# A nanobody against a TrmB domain protein

The target is a transcription regulator TrmB N-terminal domain-containing protein from the DPANN group.

Target sequence: MDVQALRNLGLTEGEIKVYIALIRLGETTTGPLVDESGVSVSKVYVILDRLADKGLVSHIVRQKTKHFKAADPQRLIVYNKEKQEALKEQEKELQKLIPMLSLQEHTAMTEETAQVYDGLRGIQTARERTLKIMDKGDEMWIIGIAKTPYEGPMTPYFQDYHKRRYEKGIFCRYLYNNYANKHAVLSATYPLSEVRFMPPGLITHSWMEIYADTVTIGINKGKSFSVVIQNQEVANSFKIYSKLLWDMAAGFSARRKLKK

Starting nanobody, numbered sequentially along the chain: QVQLVESGGGLVQAGGSLRLSCAASGSDIRFYTMGWYRQAPGKQRELVATIFPSDFTYYADSVKGRFTISRDNAKNTVYLQMNSLKPEDTAVYYCRHRKSGSWGSYIYWGQGTQVTVSS

Folding the sequences together gives this model.
């Protein structure tokens, strides 16, 4: 019997053992249930209470003794739907909280800062700042793009990110490492996007994102991390550097590929 | 404080040309997206043209091929060259400066300049 669905529902191993034992035994007392489930006497009552709170187990008193029974298995579906509704309510509460947290964040961020974000999740967090800060009519640069992470576990994230970006009306200038042609072709198909390539021999293991008052420097070779620098003068300097590199870069043209 | 002053509007016959100017002060336009918008009576303000720090330009379909946005960084000024004008181009034209940062977004508008195209 595959019990992974019960685990995904959020049941502990003990809860699963007791529940399955009740399904097999039918209505019973704790003695046979301990034997069938393999869960200790000291734990079985607590587990039954938790299952009862979830509506998966019921009891009756027969001649002053509690008997336990698994609820109709359809109750598993009901319980899952109850969890879905609870999550929807949690989301509504988070949506109320986010403006208040954003106000506090705005106050704290009156000072210019530099922050390090660790790991692949850190890279995602740093990238998400672009959508938080920019809006329709803004432009960003992504410079020094390599095959990884675009051809790895983060591929679905970056595809979804760029969809959200161009739907928000944000322009992106991509400057790829010369060998990263496959991803460059895909990026050139996105709305509000333009792609060029670094000159041959200019190979970088880090990338830069330049937008608004921010420069992000990322690396995904060995340890993955991003450094986010919030400073308008730094951002302006890097925009100048970005323009120079862009003007030197080989133009990417889908027309050359279509003319064949 | 960023200030934007438009000029160059007026009355022109259909098929004619005008050149709008937007002089900016309090911000170096080289580093920011600049744009022209227009608003006809009873309609919402709509994008006409955008010029990015990269010098890439974008145009609304209704003006593509007829209008050209440009800038002069030394004069801190954005231009809109309007050729082959049509009566439907009649509107108040606004210059827009967008400055985004970690603290949010600032959008600055000029007071606008009237363009009237007679048939």
């Amino acid at each position: 019997m595959d019990v992974q669905a019960l685990r995904n529902l959020g049941l502990t191993e003990g809860e699963i053992k007791v529940y399955i034992a009740l399904i097999r035994l039918g209505e019973t007392t704790t003695g046979p249930l301990v034997d069938e489930s393999g869960v200790s006497v000291s734990k079985v009552y607590v587990i039954l209470d938790r299952l009862a709170d979830k509506g998966l187990v019921s009891h009756i008193v027969r001649q002053k003794t509690k008997h336990f029974k698994a609820a109709d298995p359809q109750r598993l579906i009901v319980y899952n739907k109850e969890k879905q509704e609870a999550l929807k309510e949690q989301e509504k509460e988070l949506q109320k909280l986010i403006p208040m947290l954003s106000l506090q964040e705005h106050t704290a961020m009156t000072e210019e800062t530099a922050q390090v974000y660790d790991g692949l999740r850190g890279i995602q967090t740093a990238r998400e700042r672009t959508l938080k800060i920019m809006d329709k009519g803004d432009e960003m640069w992504i410079i020094g793009i390599a095959k990884t992470p675009y051809e790895g576990p983060m591929t679905p994230y970056f595809q979804d990110y760029h969809k959200r970006r161009y739907e928000k009306g944000i322009f992106c200038r991509y400057l790829y490492n010369n060998y990263a042609n496959k991803h460059a072709v895909l990026s050139a198909t996105y709305p509000l996007s333009e792609v060029r390539f670094m000159p041959p021999g200019l190979i970088t293991h880090s990338w830069m994102e330049i937008y608004a008052d921010t420069v992000t420097i990322g690396i995904n070779k060995g340890k993955s991390f991003s450094v986010v620098i919030q400073n308008q003068e730094v951002a302006n300097s890097f925009k100048i550097y970005s323009k120079l590199l862009w003007d030197m870069a080989a133009g990417f043209s889908a027309r050359r590929k279509l003319k064949k | 404080q960023v200030q934007l002053v438009e000029s160059g509007g007026g009355l022109v016959q259909a098929g004619g040309s005008l050149r709008l100017s937007c002089a900016a002060s309090g911000s170096d336009i080289r580093f920011y997206t600049m744009g022209w918008y227009r608003q006809a009576p009873g309609k919402q303000r709509e994008l006409v043209a955008t010029i990015f720090p990269s010098d890439f330009t974008y145009y609304a379909d209704s003006v593509k091929g007829r209008f050209t946005i440009s800038r002069d960084n030394a004069k801190n000024t954005v231009y809109l060259q309007m050729n082959s004008l049509k009566p439907e181009d009649t509107a108040v034209y606004y210059c827009r400066h967008r400055k985004s940062g970690s603290w949010g977004s600032y959008i600055y508008w000029g007071q606008g300049t009237q363009v009237t195209v007679s048939s």

All structures and binding outcomes here come from computer prediction, and none was measured in a laboratory.

## Across the binder's three CDR loops

Q: With the starting nanobody as the template, meaning the best design so far, what does Ser102Glu in CDR3 do?

A: Predicted binding is reduced. The swap replaces a small hydroxyl side chain with a longer, negative one. Neither design can be placed reliably on the target, so no contact explains the difference.

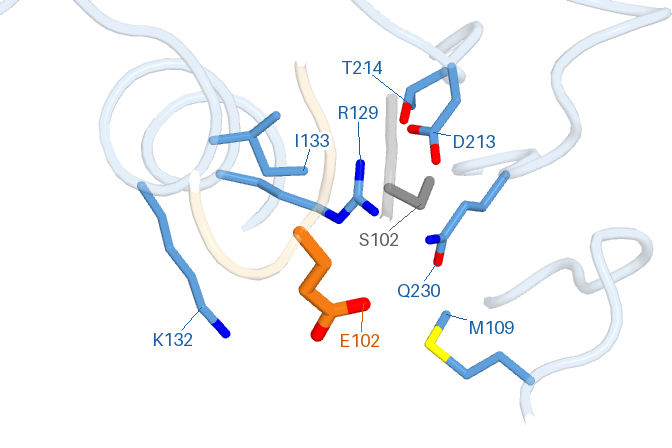
Ser102Glu near target Arg129, Asp213 and Gln230, with the old side chain gray, the new one orange and target residues blue. In every panel, a dashed line is a polar contact in that particular model; a bond that most other predictions lack is treated as absent in the text.

Q: How does a candidate with Thr33Ile in CDR1 and Asp55Thr in CDR2 fare?

A: It is predicted to bind more weakly. The binder gives up a hydroxyl at 33 and a negative charge at 55, but its position remains uncertain and neither swap can be singled out.

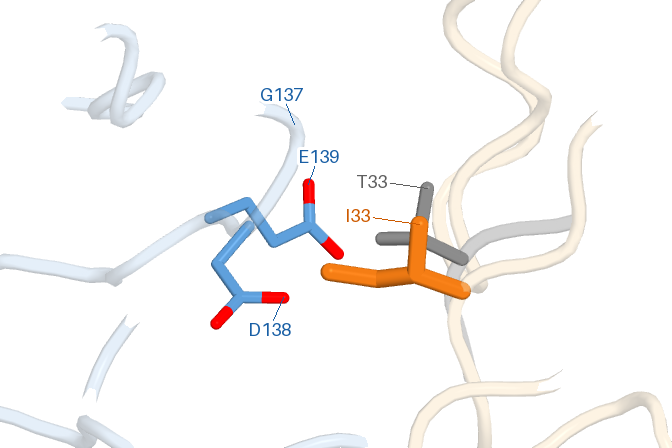
Thr33Ile with target Gly137, Asp138 and Glu139.

Q: What happens with Ser100Arg and Ser102His, both in CDR3?

A: The pair is predicted to be damaging. Both side chains grow considerably and arginine adds positive charge, yet there is still no trustworthy complex in which to trace a cause.

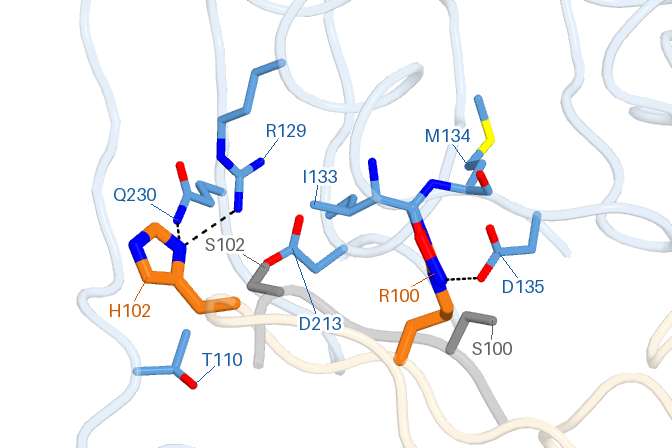
Ser100Arg and Ser102His with target residues including Arg129, Ile133, Asp135 and Asp213.

Q: And Phe31Ile in CDR1 together with Phe56Trp in CDR2?

A: Predicted binding is again reduced. One aromatic ring is removed and another enlarged, with the docking unresolved before and after.

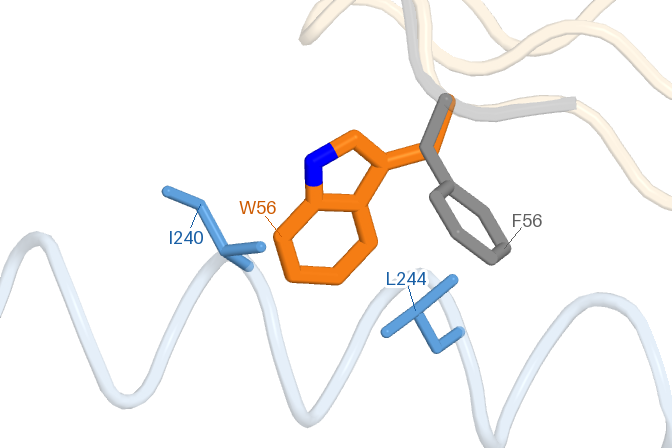
Phe56Trp with target Ile240 and Leu244, the old binder laid onto the new pose.

Q: What if CDR2 takes Phe52Ile and Phe56Val?

A: This candidate is predicted to bind more weakly than the template. Two flat rings become smaller, branched side chains, but the model offers no dependable contacts to interpret.

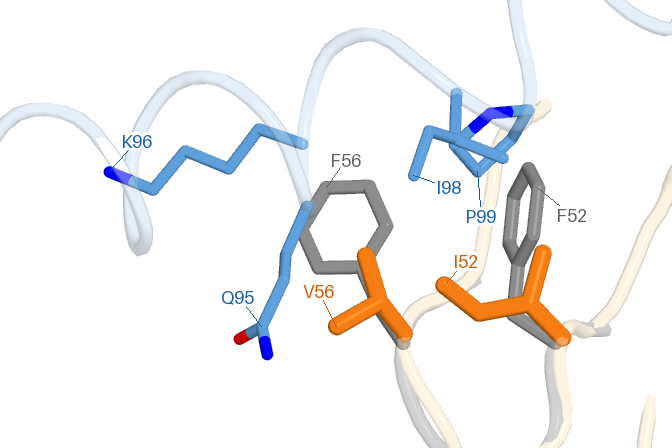
Phe52Ile and Phe56Val with target Gln95, Lys96, Ile98 and Pro99, the old binder laid onto the new pose.

Q: What does Ser54Arg in CDR2 do?

A: It is predicted to be damaging. A long, positive side chain replaces a short, neutral one, and where the binder sits is still unclear. The starting nanobody remains the template.

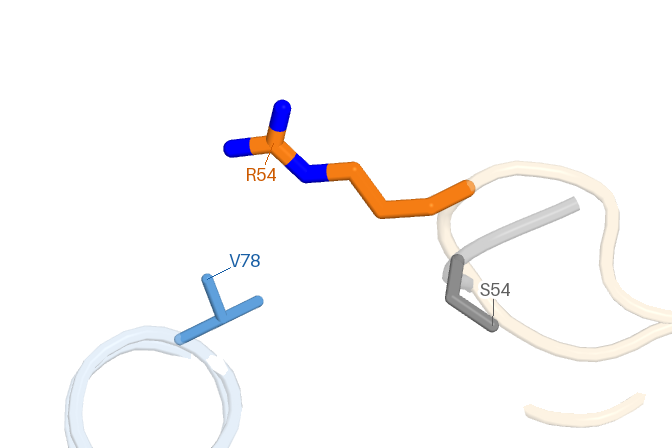
Ser54Arg with target Val78, the old binder laid onto the new pose.

## CDR3 and the phenylalanines at 31 and 52

Q: What comes of Ser100Thr and Gly101Thr, side by side in CDR3?

A: Predicted binding is greatly improved, and this candidate becomes the template. The previously unplaced binder now has a well-defined position. Its Thr100 rests against target Ile133 and Asp138 and hydrogen-bonds to the latter, while its Thr101 only grazes target Ile133, Ala212, Asp213 and Gln232.

Threonine's methyl and hydroxyl suit a patch that is partly hydrophobic and partly acidic. Replacing glycine may also stiffen the loop. Because the swaps arrive together, neither can take the credit alone.

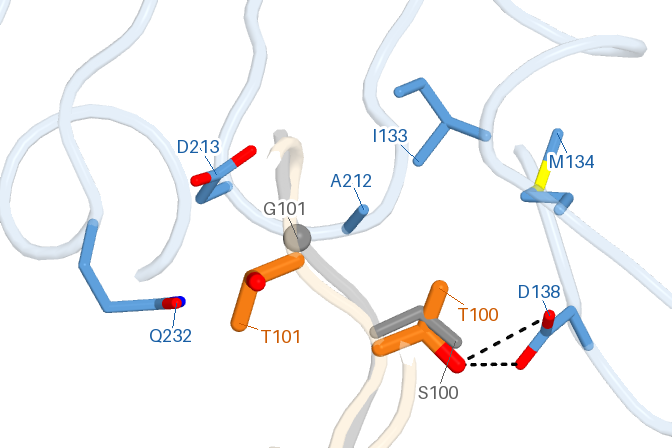
Ser100Thr and Gly101Thr with target residues including Ile133, Asp138, Ala212 and Asp213.

Q: How does the new template respond to Phe52Pro in CDR2 with Thr101Leu in CDR3?

A: The modelled interface deteriorates sharply. In the template, binder Phe52 lies against target Gly137, Glu139 and Phe171, and Thr101 makes its light contacts. The candidate has no reliable placement at all. Proline may distort CDR2, or leucine may fit poorly at 101, and the paired swaps cannot separate these possibilities.

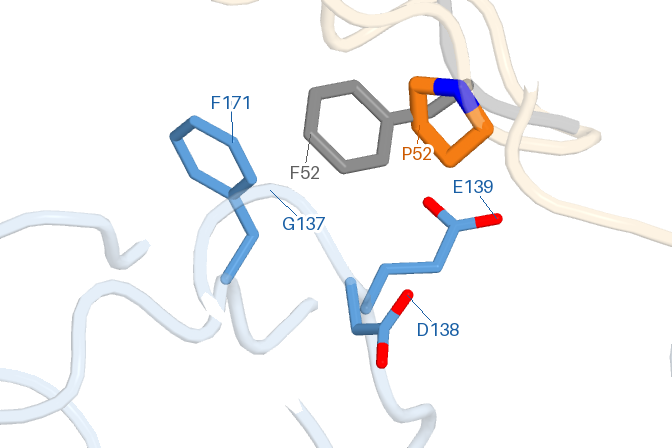
Phe52Pro with target Gly137, Asp138, Glu139 and Phe171.

Q: What is the effect of Phe31His in CDR1?

A: The candidate is predicted to bind far more weakly. Binder Phe31 leans on Asn236 and Ile240 in a target helix, and with histidine the model no longer settles on a complex. The smaller, more polar ring is probably a poor partner for Ile240.

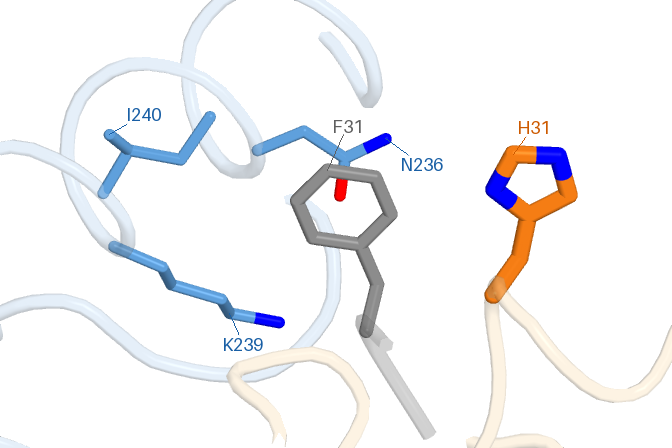
Phe31His with target Asn236, Lys239 and Ile240.

Q: What about Arg98Lys in CDR3?

A: This swap is predicted to be advantageous and is carried forward. Binder Arg98 forms a salt bridge with target Asp138. Lys98 keeps it, adds another with Asp135 and hydrogen-bonds to the backbone of target Lys136. Nearby, binder Thr100 gains contact with target Met134 and Ala212.

Both side chains are positive, so shape is the likely difference: lysine's compact tip seems to fit this acidic loop better than arginine's broad, flat one.

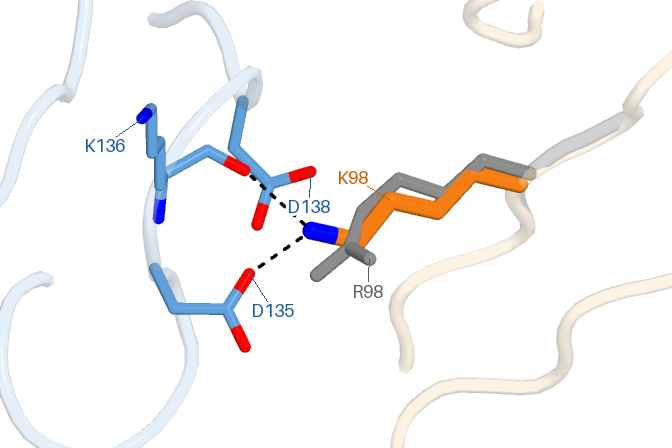
Arg98Lys with target Asp135, Lys136 and Asp138.

Q: Does Ser105Thr in CDR3 make a difference?

A: Predicted binding is essentially unchanged, and the template keeps its serine. Either residue merely brushes target Ile133 and Asp135, so the extra methyl apparently has little to engage.

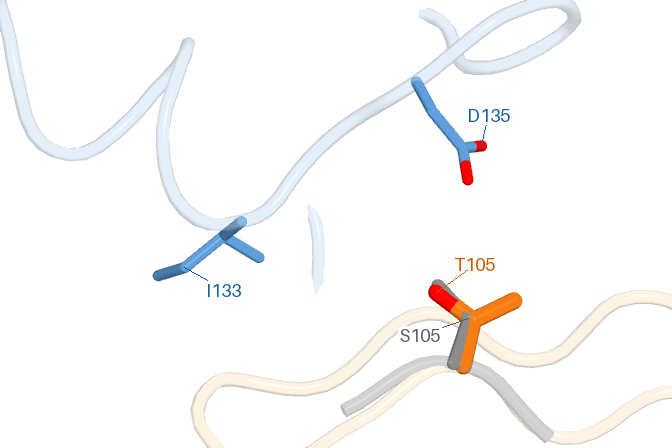
Ser105Thr with target Ile133 and Asp135.

## CDR2, positions 52 to 54

Q: What follows from Ser54Trp?

A: Predicted binding is severely reduced. Binder Ser54 hydrogen-bonds to target Glu139 through both backbone and side chain, also bonds to Arg173, and nestles against Trp141 and Arg173. Tryptophan loses those hydrogen bonds and lies instead against target Trp141, Lys239, Ile240 and Lys243.

Its neighbors rearrange too. Binder Asp55 loses its contact and salt bridge with target Lys243, binder Phe56 leaves target Phe171 for Trp246, and binder Tyr58 meets target Phe171 and Leu192. The new packing apparently cannot repay the loss of the polar network.

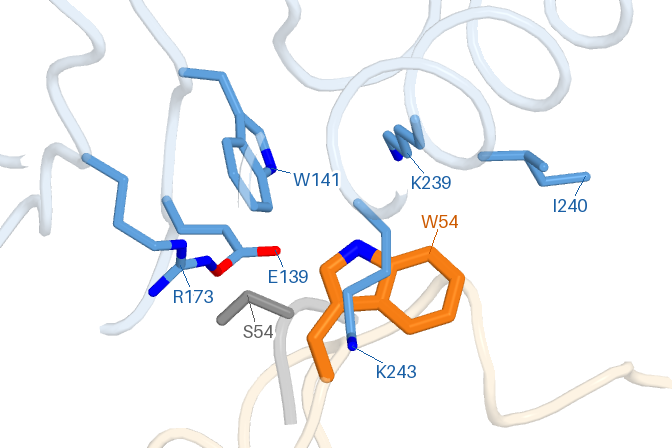
Ser54Trp with target residues including Glu139, Trp141, Arg173 and Lys243.

Q: How does Phe52Leu fare?

A: The modelled interface improves, making this candidate the template. Binder Leu52 keeps phenylalanine's contacts with target Glu139 and Phe171 but drops Gly137. Binder Pro53 now reaches Glu139 and binder Tyr58 reaches Phe171, while Thr100 loses touch with target Ala212.

A smaller hydrophobic side chain may let CDR2 settle closer. That need not hold for every smaller residue: isoleucine and proline appear here in candidates with weaker predicted binding, though each comes with a second swap.

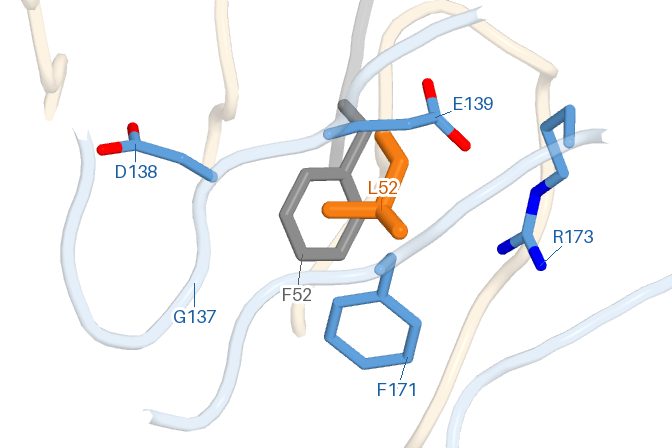
Phe52Leu with target residues including Gly137, Glu139 and Phe171.

Q: What does Pro53Trp do?

A: It is predicted to weaken binding, so the template keeps proline. Binder Pro53 touches target Glu139, and tryptophan extends that contact to Trp141 and Lys239. The backbone of binder Phe31 gains a hydrogen bond to target Lys239, and Thr100 regains target Ala212, but binder Thr33 loses its hydrogen bond to the backbone of target Gly137. That loss, or the loss of proline's rigidity, may outweigh the added contacts.

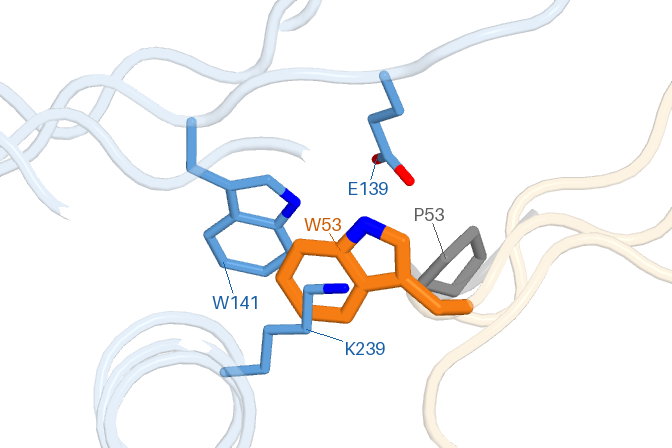
Pro53Trp with target Glu139, Trp141 and Lys239.

## The whole interface

The best design carries Phe52Leu, Arg98Lys, Ser100Thr and Gly101Thr. It is predicted to bind far more tightly than the starting nanobody, with a confidently modelled interface.

Final sequence: QVQLVESGGGLVQAGGSLRLSCAASGSDIRFYTMGWYRQAPGKQRELVATILPSDFTYYADSVKGRFTISRDNAKNTVYLQMNSLKPEDTAVYYCRHKKTTSWGSYIYWGQGTQVTVSS

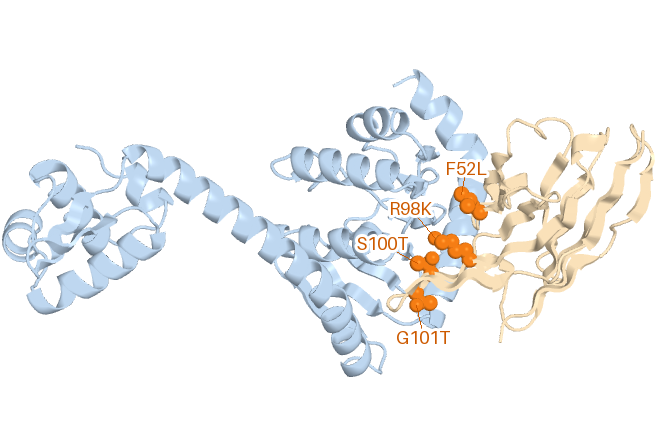
The final complex, with the target pale blue, the binder pale orange and side chains that differ from the start as orange spheres.

In CDR3, the predictions favor lysine at 98 for target Asp135 and Asp138, and the threonine pair at 100 and 101, with Thr100 against target Ile133, Met134 and Asp138. Binder Ser102 hydrogen-bonds to target Arg129 and Asp213, and binder Trp103, never varied, rests on target Met109. Position 105 accepts serine or threonine.

In CDR1, they favor a hydrophobic ring at 31 against target Asn236, Lys239 and Ile240, with binder Thr33 bonding to the Gly137 backbone. In CDR2, they favor leucine at 52, proline at 53 and a small hydrogen-bonding serine at 54 for target Glu139 and Arg173. Binder Asp55 pairs with target Lys243, while binder Phe56 and Tyr58 meet target Phe171.

The predictions argue against histidine at 31, tryptophan at 53, tryptophan or arginine at 54, and glutamate at 102, although the last two are tested only before the binder has a clear position. Overall, they favor modest side chains that preserve hydrogen bonds and salt bridges over added bulk.